# Substitutions in a minibinder against a WbuC family protein

The target is a cupin fold metalloprotein of the WbuC family, from Pseudomonadota.

Target sequence: MLNIDDVLLSALQQQAKASPRRRAHRNIHTELSDPVQRLLIAIEPDSYVKPHRHLDAAKWELFLVLKGRIAALIFDEEGRIEKRMMLSTTSGGQLGFEIPPGVWHCVVALEPDTLFFEVKPGPYVQPTDKDFARWAPNEGEAACASFLQWFVGGEVGSEPPV

Starting minibinder sequence: MEKLKDINVDKLETDPKLYKRFLKLAIKKLKELLKSGKDKLDENQREDAESYLESFEKQLKKGSKPDLKYVRHFYKFIEKQ

A model of the two together, with the target as the first chain:
């Protein structure tokens, strides 16, 4: 039996702050083969998540914010922002969204100590290069800083930084 | 240069040959860490190591410019191992 309480969530937030990726996850499922993958994520504002998609027709992703604030971004094939959603626990706000398969997306934390919950169909399948946007930098490249600023403040219709 | 600790991180942005040397050393160290039975990495640490390895391998192939913040985080990660 797993309790999702302040002890677990605080430890996860500390792991994110210490991580080179500035994010950390806790799998609630015990096996990568579990038909329902469900996890908690802590993420810091300077964490760069490379835009990606899931091509398998069964691979939707449900996101729910538990604390803090996230911008969720949807992109076209060339990297133009098609949709920008602000997710938070603020009263009257949007708590989350579900991404259909095949849609280019990423998230960026807008506040420190941000936590969200993710659900997706299993089993776990390791991503390949086709699952990552060619127009976006890999983690650790100099361009990540400008992309992160663009994720935070970029308007719908804008193109990736050069 | 023979070892990661001998790399002058402050020069990586302006010396592409030094950055390529750093990448090769970092890749070698990460492969050893992931293969070794000496270090018991938890799931997040293993994913961090795999993320570094994938990124550095792609950067070496592509000829990418460094993000010094990312490189300094990598050194801190390796020191804990």
């Amino acid at each position: 039996m797993l309790n999702i309480d302040d002890v677990l969530l605080s430890a996860l937030q500390q792991q994110a702050k210490a991580s080179p990726r500035r994010r950390a996850h806790r799998n609630i499922h015990t096996e990568l083969s579990d038909p329902v993958q469900r996890l908690l994520i802590a993420i810091e504002p300077d964490s760069y998540v490379k835009p990606h998609r899931h091509l398998d027709a069964a691979k939707w992703e449900l996101f729910l914010v538990l604390k803090g604030r996230i911008a969720a971004l949807i992109f076209d094939e060339e990297g133009r922002i098609e949709k920008r959603m602000m997710l938070s626990t603020t009263s009257g706000g949007q708590l989350g969204f579900e991404i259909p398969p095949g849609v280019w997306h990423c998230v960026v934390a807008l506040e420190p100590d941000t936590l969200f919950f993710e659900v997706k169909p299993g089993p776990y399948v390791q991503p390949t290069d086709k699952d990552f946007a060619r127009w976006a930098p890999n983690e650790g490249e100099a361009a990540c800083a400008s992309f992160l600023q663009w994720f935070v403040g970029g308007e719908v219709g804008s193109e990736p930084p050069v | 240069m023979e070892k990661l600790k001998d790399i002058n991180v402050d020069k990586l942005e302006t010396d592409p040959k030094l950055y390529k040397r750093f990448l090769k050393l970092a890749i070698k160290k990460l492969k050893e860490l992931l293969k070794s039975g000496k270090d018991k990495l938890d799931e997040n640490q293993r994913e961090d190591a795999e993320s570094y390895l994938e990124s550095f391998e792609k950067q070496l192939k592509k000829g990418s410019k460094p993000d010094l913040k990312y490189v300094r985080h990598f050194y801190k990660f390796i020191e804990k191992q």

All structures and binding changes described here are computational predictions rather than experimental observations.

## E to L at position 47 and D to E at position 48

This pair of substitutions in the binder's third helix is predicted to weaken binding. In the starting design, E47 and D48 both form salt bridges with target R21, and they hydrogen-bond to target H25 and S19, respectively. Leucine can make neither kind of bond, while glutamate carries the charge farther out than aspartate. Either could be responsible, as the variant has no reliable pose. The starting sequence remains the working design.

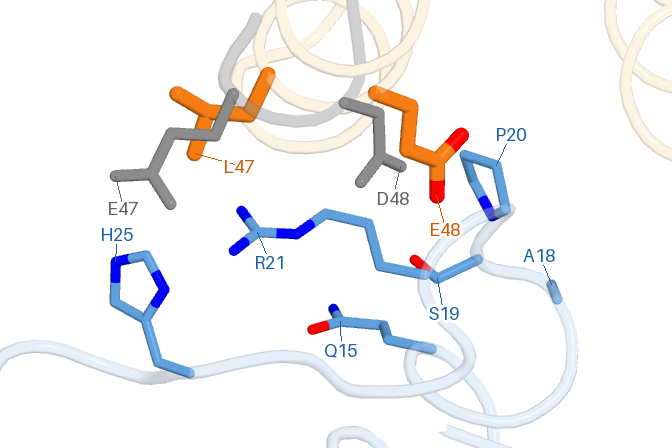
Binder positions 47 (E to L) and 48 (D to E) near target S19, R21 and H25, with old side chains gray, new ones orange and target residues blue. Only one of the repeated predictions is pictured each time, with dashes for its possible hydrogen bonds; only those that persist from model to model count as bonds in the text.

## N to H at position 44 and K to R at position 65

Together, these substitutions are predicted to strengthen binding. Binder N44, in the third helix, hydrogen-bonds to the backbone of target H25, whereas histidine bonds to and rests against target Q15. In the following loop, R65 keeps lysine's backbone hydrogen bond with target A142. Binder H73 also gains contact with target R22. The benefit cannot be assigned to either substitution, and both enter the working design.

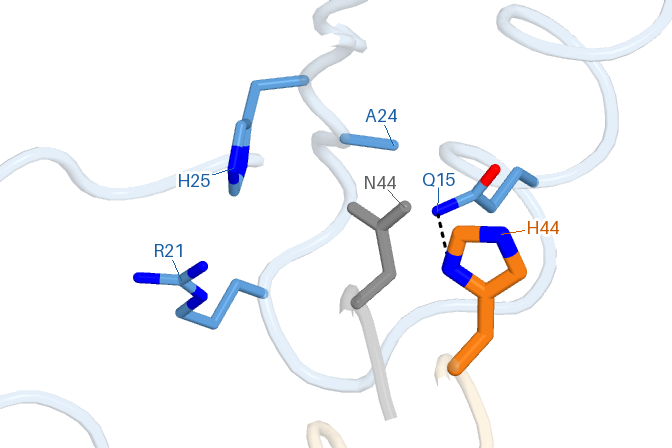
N to H at binder position 44, with target Q15 and H25.

## D to K at position 67

Lysine here is expected to hurt binding greatly. Binder D67, a loop residue, lies against target G140 and E141 and shares a backbone hydrogen bond with G140. Lysine could in principle keep that bond, yet the model cannot place the variant with confidence. The short aspartate may help shape the loop, and it is retained.

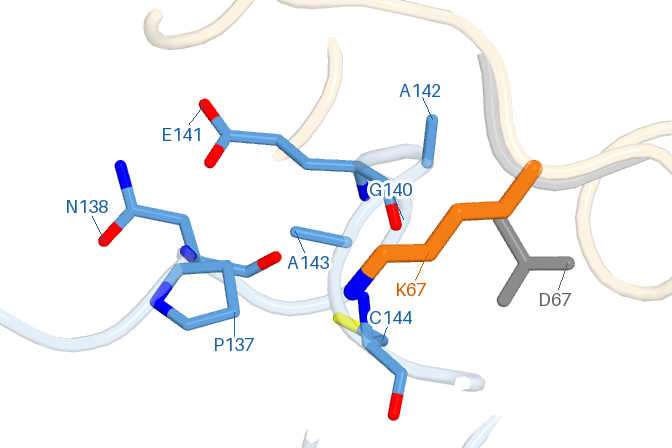
D to K at binder position 67, overlaid on the working design's pose near target G140 and E141.

## Q to M at position 59 and K to Y at position 62

The two substitutions are predicted to diminish binding. Late in the third helix, binder Q59 hydrogen-bonds to the backbone of target G140, and K62 forms a salt bridge with target E141. Methionine keeps only packing contacts with G140 and E141, while tyrosine just grazes target D129. The loss of two polar links plausibly explains the result. Neither substitution is kept.

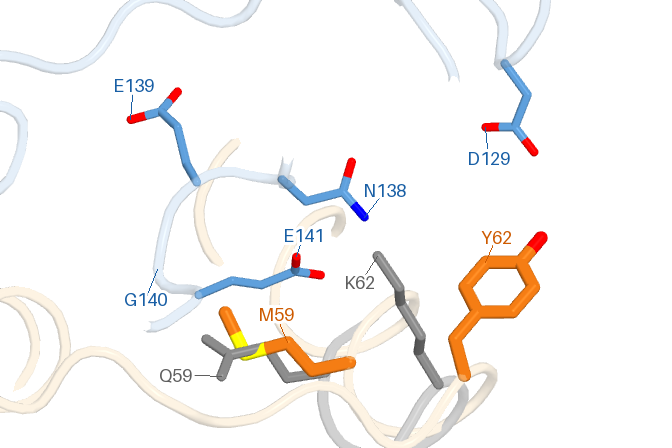
Binder positions 59 (Q to M) and 62 (K to Y), with target D129, G140 and E141.

## K to D at position 58

This charge reversal is predicted to weaken binding sharply. Binder K58, in the third helix, only brushes target N138 in the working design, but forms a salt bridge with target D129 in the starting model. Aspartate is probably repelled by this acidic neighborhood, although the variant's pose is too uncertain to show it. Lysine stays.

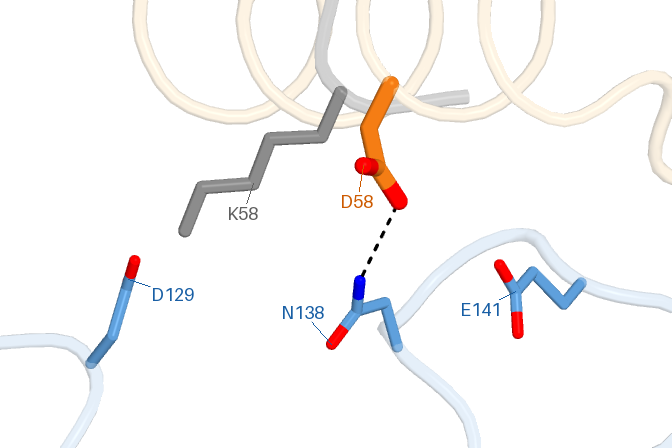
K to D at binder position 58, with target D129, N138 and E141.

## P to D at position 66

Aspartate at this loop position is expected to hurt binding. Binder P66 makes only glancing contact with target G140, E141 and A142, and no dependable pose emerges without it. Proline restricts the backbone, so it may hold the neighboring R65 and D67 in place for their hydrogen bonds. It remains in the working design.

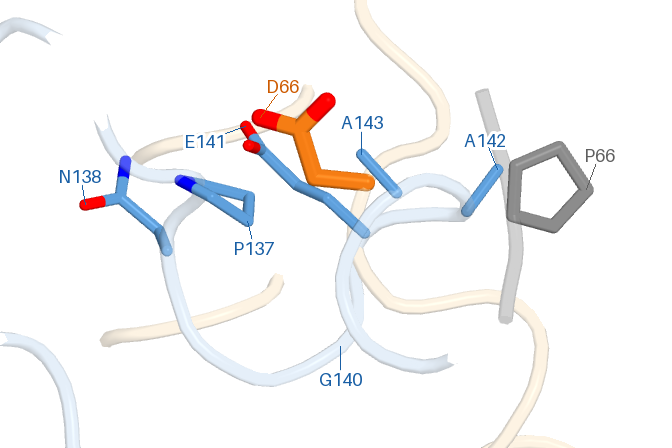
P to D at binder position 66, overlaid on the working design's pose beside target G140, E141 and A142.

## S to N at position 64 and K to E at position 69

Predicted binding is greatly diminished in this variant. Binder S64 hydrogen-bonds from the loop to target E141, and K69, in the fourth helix, forms a salt bridge with target D46. Asparagine may be too large for the serine's place, and glutamate would turn an attraction into a repulsion. The pose is unresolved and the two effects cannot be separated. Both substitutions are dropped.

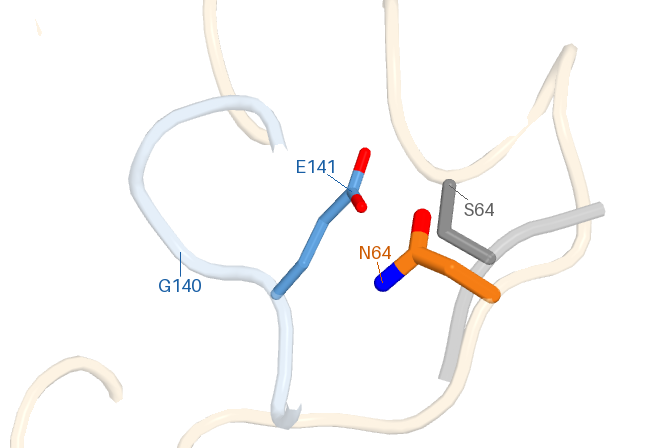
S to N at binder position 64, with target G140 and E141.

## K to N at position 62 and P to L at position 66

This combination is predicted to weaken binding. Asparagine lacks the charge and reach with which binder K62 pairs with target E141, and leucine removes the loop's proline constraint. No trustworthy pose is available, but both explanations agree with the earlier variants at these positions. The working design is unchanged.

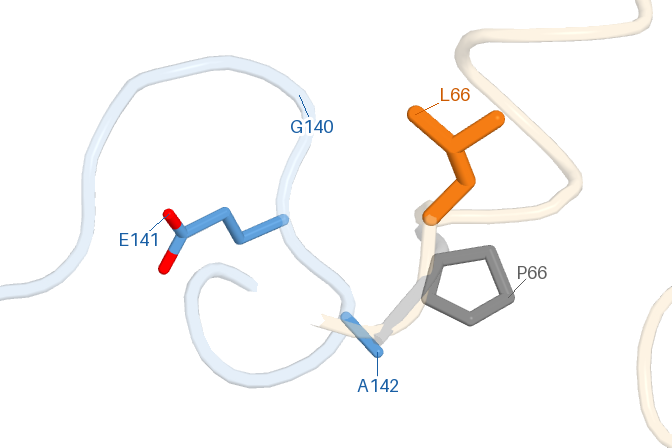
P to L at binder position 66, with target G140, E141 and A142.

## R to N at position 65

Asparagine is expected to hurt binding here, and it leaves the pose uncertain. Binder R65 bonds to target A142 through backbone atoms that asparagine also has, so the contacts do not explain the loss. Arginine is kept.

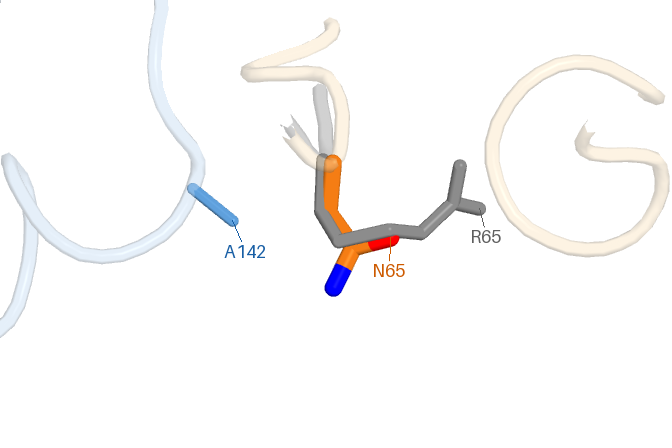
R to N at binder position 65, beside target A142.

## S to N at position 55 and Y to V at position 70

These substitutions are predicted to weaken binding substantially. Binder S55 hydrogen-bonds from the third helix to the backbone of target E139, while Y70 leans from the fourth helix onto target G140. Asparagine may crowd the first contact, and valine may be too short for the second. Without a reliable pose, both remain conjectures. Neither substitution is adopted.

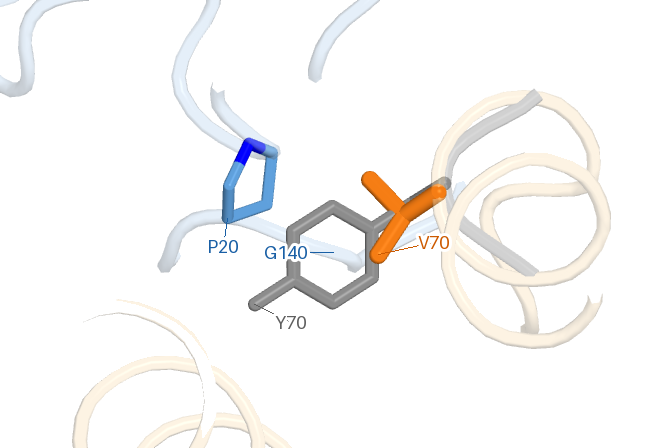
Y to V at binder position 70, overlaid on the working design's pose with target P20 and G140.

## D to G at position 48 and S to G at position 55

The two glycines are expected to hurt binding severely. They remove the side chains with which binder D48 touches target P20 and S55 bonds to the backbone of target E139. Glycine also tends to destabilize helices, which may contribute to the lack of a well-defined pose. The working design keeps D48 and S55.

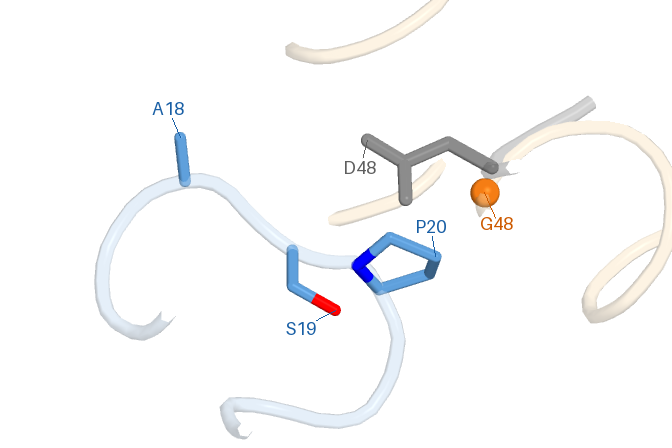
D to G at binder position 48, with target A18, S19 and P20.

## D to V at position 48 and H to Y at position 73

This variant is predicted to diminish binding greatly. Binder D48 rests on target P20, and H73, in the fourth helix, on target R22. Valine gives up a negative charge near target R21, while tyrosine brings a larger ring toward R22. The model finds no convincing pose, and either substitution could account for the loss. Both are set aside.

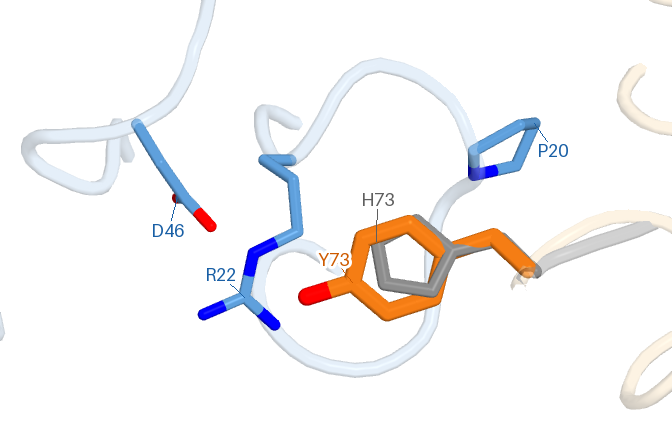
H to Y at binder position 73, overlaid on the working design's pose near target P20, R22 and D46.

## H to R at position 73

Arginine is predicted to boost binding greatly. Like histidine, binder R73 lies against target R22, but it also forms a salt bridge with target D46, while binder K69 loses its own bridge to that residue. The nearby positive charge of R22 appears tolerable, perhaps because flat guanidinium groups can stack and D46 offsets the charge. R73 joins the working design.

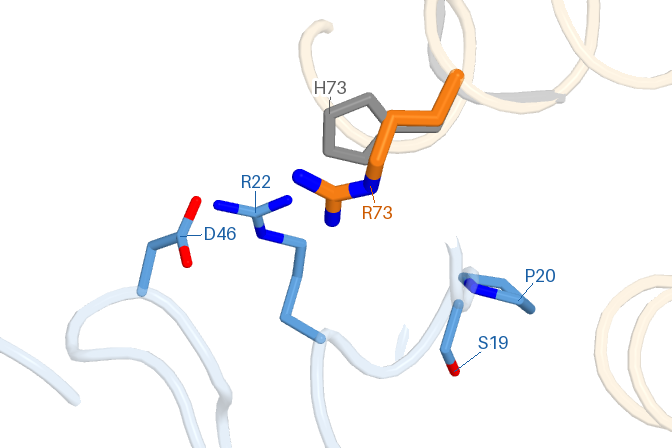
H to R at binder position 73, with target P20, R22 and D46.

## R to Y at position 65 and R to K at position 73

Replacing both arginines is predicted to weaken binding sharply. Tyrosine could still make the backbone bond from binder position 65 to target A142. Lysine keeps the charge at position 73, but lacks the broad guanidinium group that may let R73 meet target R22 and D46 together. The pose is uncertain and neither substitution is tested alone. Both arginines stay.

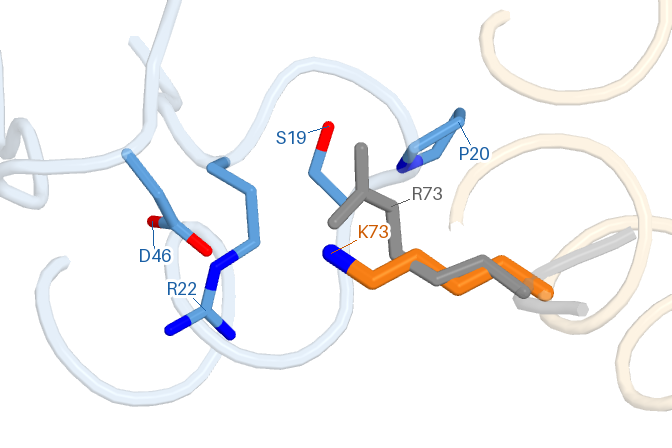
R to K at binder position 73, with target P20, R22 and D46.

## H to N at position 44

Restoring the original asparagine is expected to hurt binding considerably. Binder N44 hydrogen-bonds to and packs against target Q15 just as H44 does, so the contacts offer no explanation. The working design retains histidine.

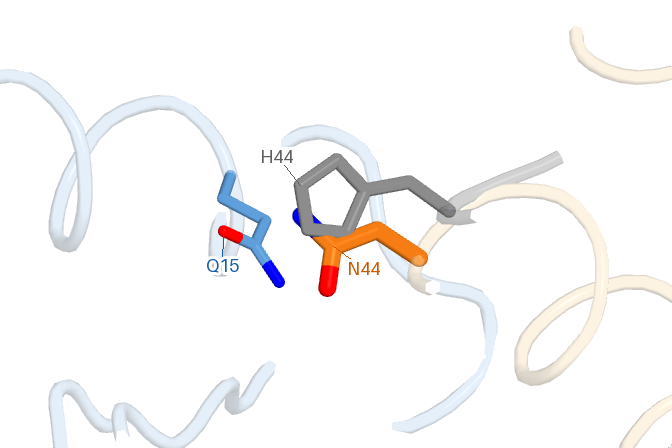
H to N at binder position 44, beside target Q15.

## S to T at position 51 and R to Y at position 65

This pair is predicted to leave binding essentially unchanged. In the binder's third helix, threonine's extra methyl group turns a light touch on target P20 and R21 into fuller packing. Y65 preserves the backbone bond with target A142. Binder Y70 gains packing and a hydrogen bond with target E139, but R73 loses its salt bridge with target D46, so gains and losses may cancel.

The pair is not carried forward. Its tolerance of Y65 does suggest that lysine at position 73 was the more damaging substitution when both arginines were replaced.

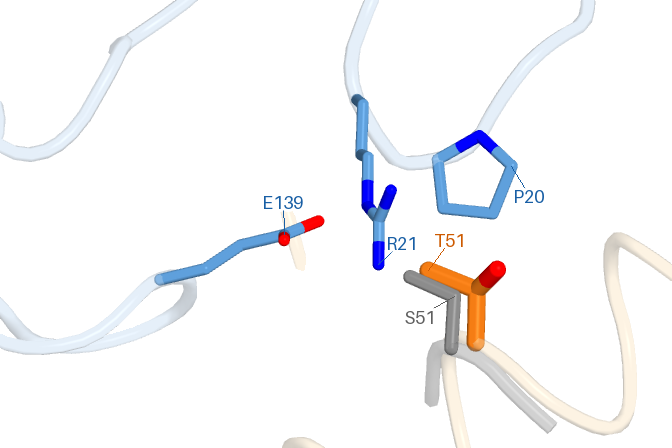
S to T at binder position 51, with target P20, R21 and E139.

## H to N at position 44 and Y to L at position 52

In combination, these substitutions are predicted to strengthen binding. Binder N44 now hydrogen-bonds to both target Q15 and the backbone of target H25. L52, in the third helix, packs against target P20 as tyrosine did. Binder E47 gains a hydrogen bond to target H25 and D48 gains one to target S19, while Y70 loses contact with P20.

Because asparagine alone is predicted to weaken binding, leucine appears to make the difference, perhaps by letting the helix settle into a better position for these bonds. Both substitutions are kept.

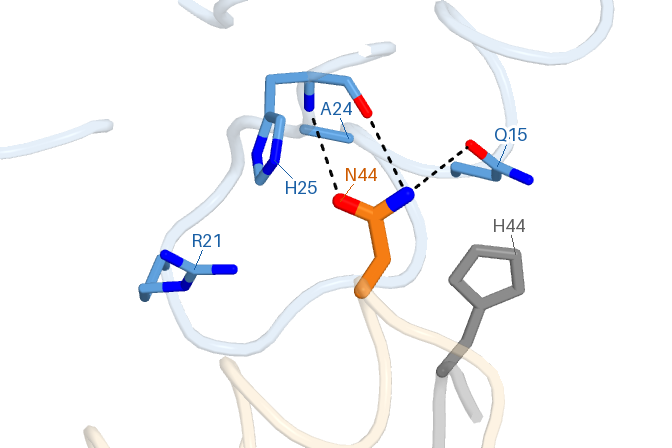
H to N at binder position 44, with target Q15 and H25.

## The resulting design

This last variant is the best overall, with a confidently modelled interface and much stronger predicted binding than the starting design. Its net substitutions are Y to L at position 52, K to R at position 65 and H to R at position 73.

Final sequence: MEKLKDINVDKLETDPKLYKRFLKLAIKKLKELLKSGKDKLDENQREDAESLLESFEKQLKKGSRPDLKYVRRFYKFIEKQ

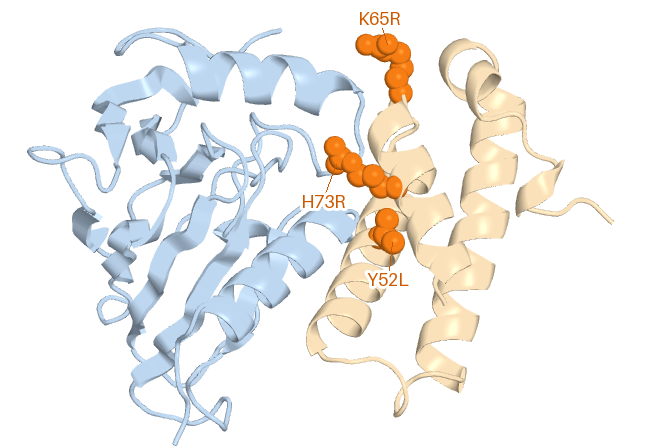
The final complex, with the target pale blue, the binder pale orange and side chains that differ from the start shown as orange spheres.

## What the predictions favor against this target

Along target S19 to N27, the predictions favor polar and acidic partners. Binder E47 and D48 pair with target R21, and E43 and N44 supply further hydrogen bonds. Whether position 44 does better with asparagine or histidine appears to depend on its surroundings. Target P20 offers a nonpolar surface for binder L52 and F77. Arginine at binder position 73, spanning target P20, R22 and D46, gives the clearest predicted gain from a single substitution.

On the acidic side of the site, the favored arrangement has binder K58 and K62 facing target D129 and E141. The small hydroxyl of S55 and the amide of Q59 bond to the target backbone at E139 and G140, and the ring of Y70 covers those residues. The binder loop bonds backbone to backbone with target G140 and A142, and fares best with P66 and D67 intact.

The predictions argue against reversing the charge at binder position 58 or 67, replacing P66, or placing asparagine at position 65. On the weaker evidence of paired substitutions, they also discourage glycines in the third helix, trading polar contacts for hydrophobic ones, an acid at position 69, and lysine in place of R73.